Client: The target is a DUF6892 domain-containing protein from Clostridia: MLFGSWRRKAPEPAPREERYLEFDSFPFKLAVVQELMYERRLLGEPYRGGDAFMERYAGDLETVSEEEAIRRLLPHIAEAEAYFRELKIPAGLAGEIKGLYVGEELDVYYQINPQWGDFECFEDGDAFDIKDITEREIRQFPNLKEVLFFNMYHDPPEELIRKLEGWGYTVKYD

The starting minibinder is: MVLEILKEIIEKVGAGFVLDSEKFRIEVLRFLRKNFSKHEAFERWKSMKKELRKAKNDEEAFEVVKKKLQ

In silico complex, binder last:
Amino acid sequence: MLFGSWRRKAPEPAPREERYLEFDSFPFKLAVVQELMYERRLLGEPYRGGDAFMERYAGDLETVSEEEAIRRLLPHIAEAEAYFRELKIPAGLAGEIKGLYVGEELDVYYQINPQWGDFECFEDGDAFDIKDITEREIRQFPNLKEVLFFNMYHDPPEELIRKLEGWGYTVKYD
Amino acid sequence: MVLEILKEIIEKVGAGFVLDSEKFRIEVLRFLRKNFSKHEAFERWKSMKKELRKAKNDEEAFEVVKKKLQ
């Protein structure tokens, strides 16, 4: 018998607590979600709330008024926004982000509002525009080098550009 | 096909207003994001906007679009 009974093994260490990315700006969180969930597929199965809405209502939307279409959309938009606001993104994924793509056409925007870009009556054409990014938010991303803004009419605020460039990021917009 | 959709938008709003069309911008940007790297998409978009501002009619505008999405 080679086992000694005089000594007990040390306890297994407790699993480390999972840490999550923190955000002050919802539109900035959505840009991160676009990269991780929709471009890179690193957050499990992508959220498909907008697709599900269209599968449910596709036959009716072209036959109803814009006002009625908006009334059907609003509960879905609220649910999808809550989903993304509550989404926990593991901090271990921060290193995967080397650049951010910010445009009008992101998959994440469609999943929140599947009629994004289709109705002129939406009052909040800037609803997903990044107005600011805090230092604590962006310093979570050690490999982020650049931010590309693909806008015609919604240039990022000059103050935001100056902050990002002052922190050492390359910013392009046109 | 994306080109047929974009041609229809150009014909509907006219070359002088195509960049004001949210649907046009979303369809172009969606195609660029899915078919090119981030940097190449940025340069193609920038160049397309510059050339579209110079287009004098719908045919010229559509030729610009075709060229930049190839």

Consultant: Every structure and binding change here is a computed prediction, not a measurement.

Client: Binder R33 forms salt bridges with target E39, E105 and D107, packs against Y101 and hydrogen-bonds to E105's backbone. How is binding affected by R to K at position 33?

Consultant: Negatively, in the prediction. Lysine keeps the bridges to E39 and D107 but loses E105 and Y101. Charge alone seems insufficient without arginine's broad, branched tip.

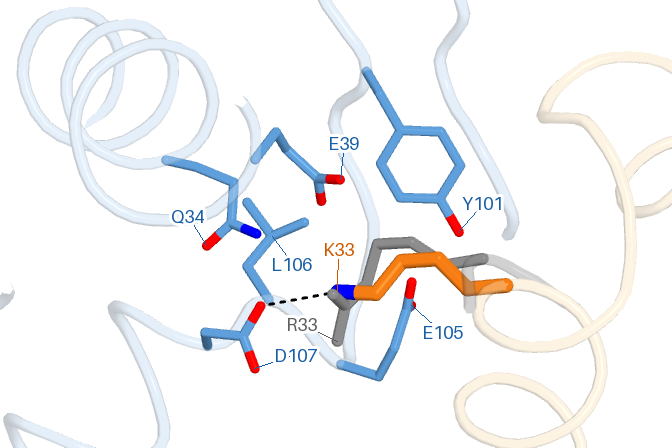
R to K at position 33 near target E39, E105 and D107, with the old side chain gray, the new one orange and target residues blue. Each close-up shows one of several predicted models, with close polar atoms joined by dashes; a bond that most other predictions lack is treated as absent in the text.

Client: Binder K38 pairs with target E35 and rests against Y101. Does K to L at position 38 improve binding, or is it a liability?

Consultant: It's a large predicted liability. No reliable bound arrangement emerges, so the cause is unclear.

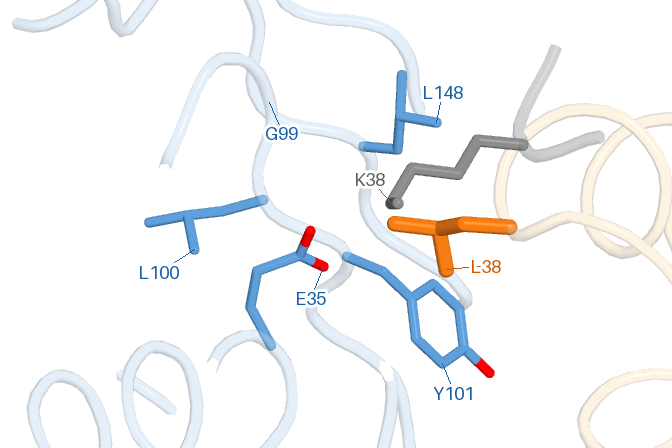
K to L at position 38, near target E35 and Y101.

Client: Binder R25 bridges to target E104 and touches Y153. With R to N at position 25, how would the mutant fare?

Consultant: Likely worse than the parent, still the starting design. Asparagine touches target M152 instead, and binder E22 now sits near E104. Removing a positive charge probably leaves those acids uncompensated.

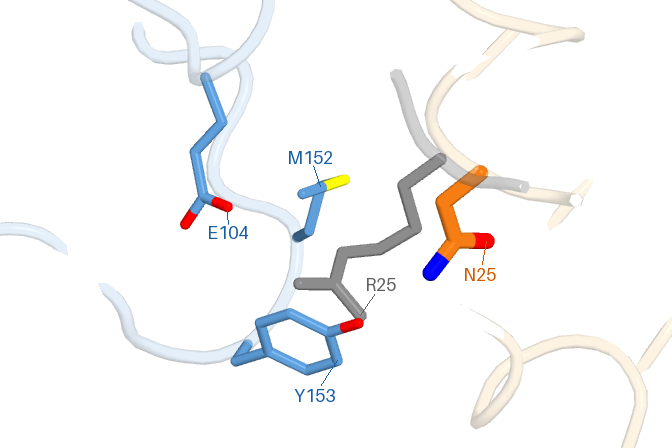
R to N at position 25, near target E104, M152 and Y153.

Client: Back at binder R33, among the target's acids, is R to H at position 33 worse at binding than the parent?

Consultant: Yes, far worse by prediction, with no dependable placement. Histidine is shorter and mostly uncharged, so it probably cannot replace the salt bridges.

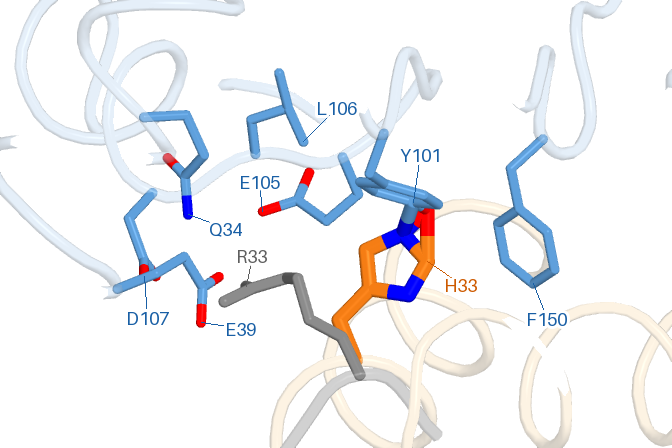
R to H at position 33, near target E39, E105 and D107.

Client: Binder K23 pairs with target D118. Would you expect K to N at position 23 to loosen the hold?

Consultant: Yes, the modelled hold loosens. Losing that charge pair may matter in this parent, but the complex is too uncertain to tell.

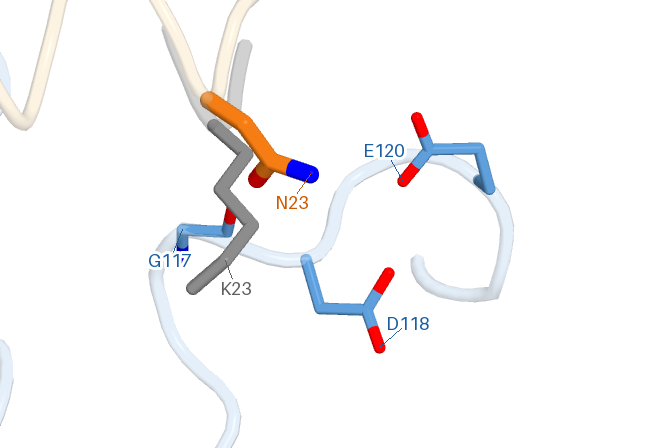
K to N at position 23, near target G117, D118 and E120.

Client: And how does R to N at position 33, replacing the arginine that bridges target E39, E105 and D107, affect binding?

Consultant: Predicted binding falls, again without a trustworthy arrangement. A short, neutral amide presumably cannot span those acids.

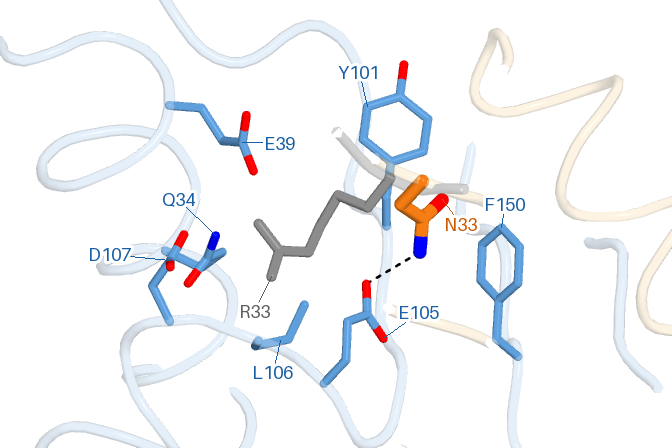
R to N at position 33, near target E39, E105 and D107.

Client: Is K to P at position 38, replacing the lysine against target E35 and Y101, an improvement or a liability?

Consultant: A large predicted improvement, and this mutant becomes the parent. Proline still lies against Y101, while binder R33 gains a hydrogen bond to Y101's backbone and gives up D107. The E35 bridge is evidently dispensable. Proline may suit the start of the binder's third helix, holding a compact ring against the tyrosine in a way leucine cannot.

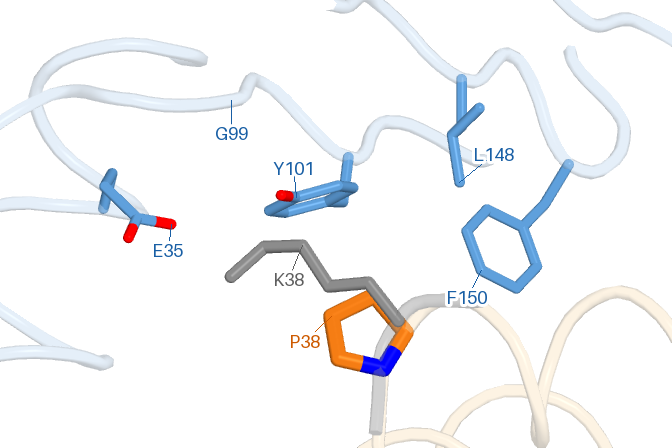
K to P at position 38, near target E35 and Y101.

Client: Binder I26 nestles against target E104, E105 and W116. How would I to V at position 26 compare with the new parent?

Consultant: Likely worse. Valine keeps the glutamates but misses W116, and binder K23 loses its bridge to D118. The smaller side chain probably fills this spot less well.

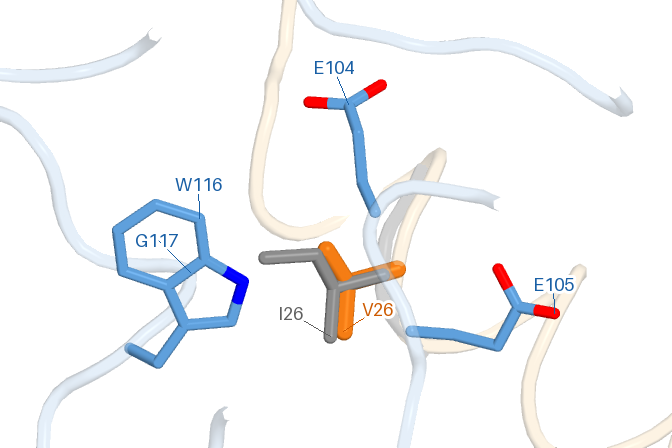
I to V at position 26, near target E104, E105 and W116.

Client: Binder E22 touches target G117 and lies near E104. Is E to K at position 22 worse at binding?

Consultant: No, it's predicted to be better, and the substitution joins P38 in the parent. Lysine lies against target W116 and hydrogen-bonds to its backbone, while its own backbone bonds to E120. Elsewhere, binder H39 gains target K172 and binder W45 gains F150, though I26 leaves W116. Relieving the repulsion with E104 plausibly helps.

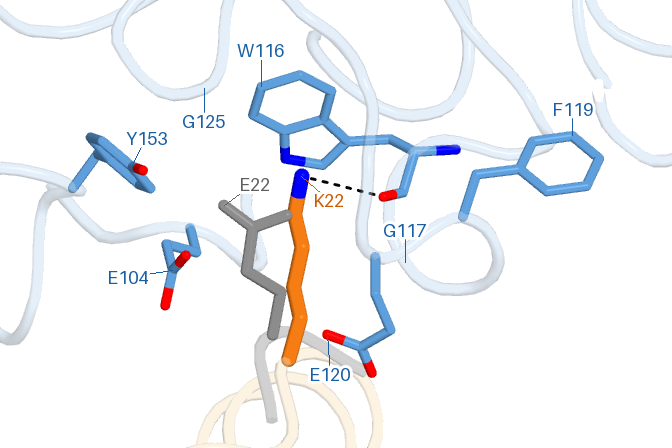
E to K at position 22, near target E104, W116 and E120.

Client: Binder L29 sits against target E105 and F150. Would L to Y at position 29 loosen the hold?

Consultant: Yes, the predicted hold loosens greatly. Tyrosine touches target L106 and F150 and bonds to Y101's backbone, but binder R33 loses its own bond there and its bridge to E105. The bulky ring seems to displace the arginine, which new salt bridges elsewhere don't make up for.

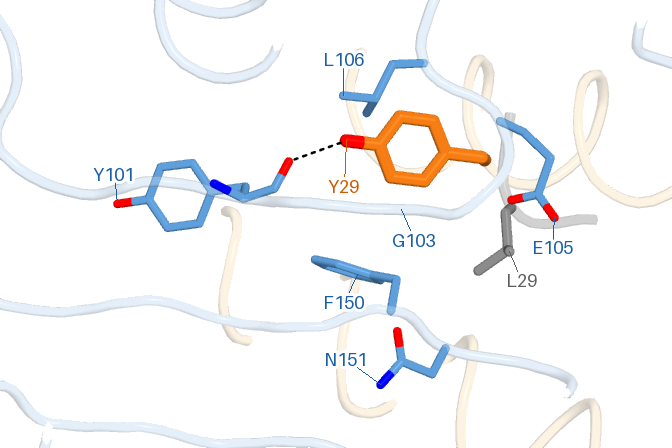
L to Y at position 29, near target Y101, E105, L106 and F150.

Client: With binder K22 bonded to target W116 and E120, how is binding affected by K to Y at position 22?

Consultant: Negatively, as modelled. Tyrosine spreads over target E104, W116, G117 and Y153 and hydrogen-bonds to W116. That extra contact apparently cannot replace a positive charge on so acidic a surface.

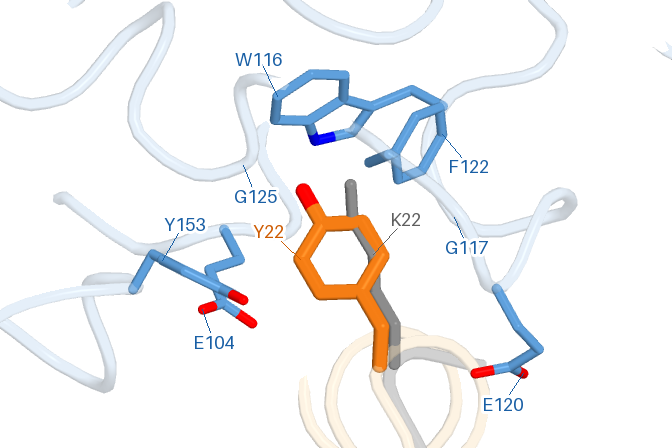
K to Y at position 22, near target E104, W116, G117 and Y153.

Client: Binder D20, in a loop, only grazes target E120. Does D to I at position 20 help or hurt?

Consultant: It hurts predicted binding. Isoleucine just brushes target Y153, while binder R33 loses E39 and the Y101 backbone bond. Local contacts don't explain this; the aspartate may help position the helix that follows.

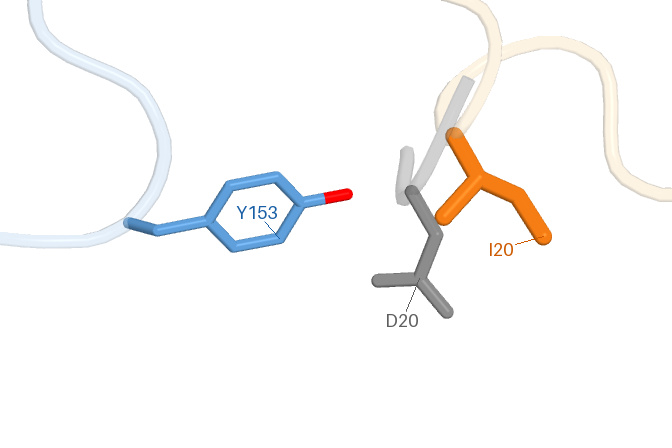
D to I at position 20, near target Y153.

Client: Were the binder to carry K to R at position 22, replacing the lysine against target W116, how would it fare?

Consultant: Likely on par with the parent, so lysine stays. Arginine keeps the W116 backbone bond, touches target G117 and bridges to E104, though binder H39 loses target K172. Either positive residue seems to serve.

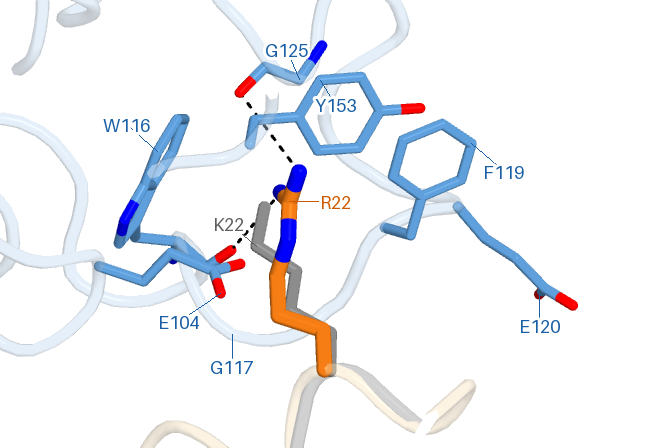
K to R at position 22, near target E104, W116 and G117.

Client: Binder A41 rests on target F150. Is A to I at position 41 worse at binding than the parent?

Consultant: Yes, much worse in the prediction. Isoleucine still touches F150, but binder L29 no longer does, and binder H39 loses target K172. The larger, branched side chain probably props the surfaces apart.

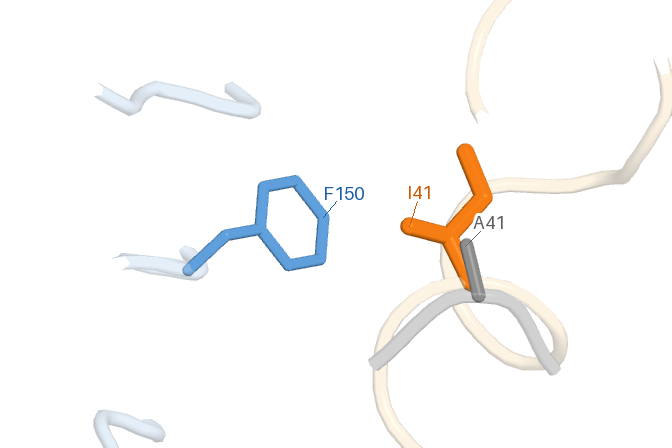
A to I at position 41, near target F150.

Client: Binder R33 now bridges target E39 and E105 and bonds to Y101's backbone. Would R to P at position 33 loosen the hold?

Consultant: Yes, the computed hold loosens sharply, and no credible complex appears. Proline offers none of those polar interactions and may also distort the binder's second helix.

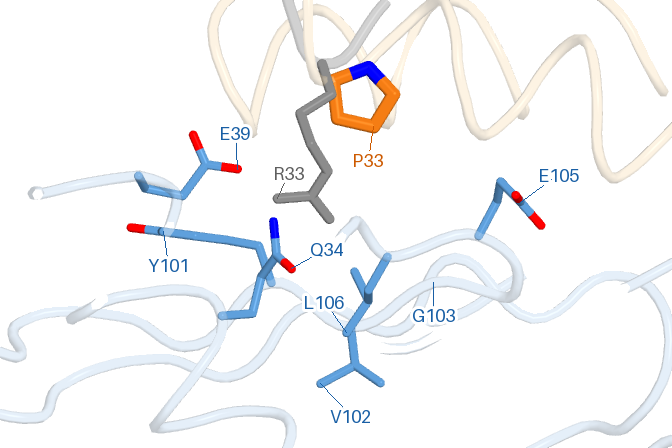
R to P at position 33, near target E39, Y101 and E105.

Client: In this parent, binder K23 only skims target G117, D118 and E120. How is binding affected by K to L at position 23?

Consultant: It isn't, really, according to the prediction, so the parent stays. Leucine likewise brushes G117 and D118. Unlike when asparagine was tried, there is no salt bridge to lose, which may explain the tolerance.

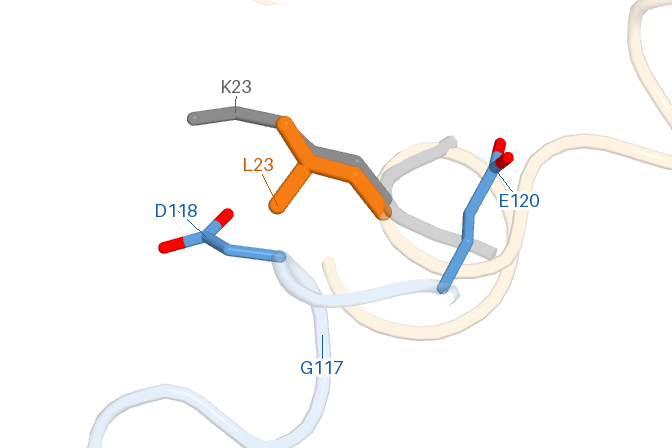
K to L at position 23, near target G117, D118 and E120.

Client: Which design comes out best overall?

Consultant: The one with K to P at position 38 and E to K at position 22, predicted to bind far better than the start: MVLEILKEIIEKVGAGFVLDSKKFRIEVLRFLRKNFSPHEAFERWKSMKKELRKAKNDEEAFEVVKKKLQ

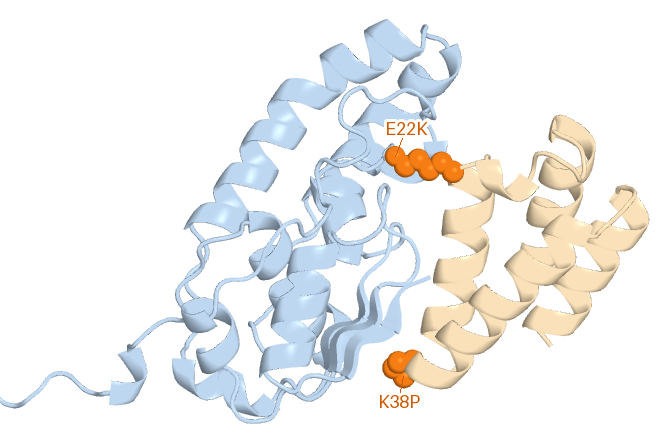
The whole final complex, target pale blue and binder pale orange, with the substituted side chains as orange spheres.

Client: What does this target want from a binder?

Consultant: The predictions favor positive side chains along the binder's second helix, facing the target's acids: lysine or arginine at 22, arginine at 25 for E104, and arginine at 33 for E39, E105 and the Y101 backbone. They also favor closely fitted nonpolar residues: isoleucine at 26 against E104 and E105, proline at 38 on Y101, and leucine at 29 and alanine at 41 around F150.

Binder H39, F42, E43, W45, K46 and K49 extend the modelled interface over the target's stretches from E146 to N151 and K172 to D174, but their preferences are untested. Position 23 accepts leucine once its salt bridge is gone.

The predictions argue against an acid or tyrosine at 22, shorter side chains at 25 and 26, leucine at 38 and isoleucine in place of binder D20. Above all, they favor keeping binder R33 and avoiding extra bulk at 29 and 41.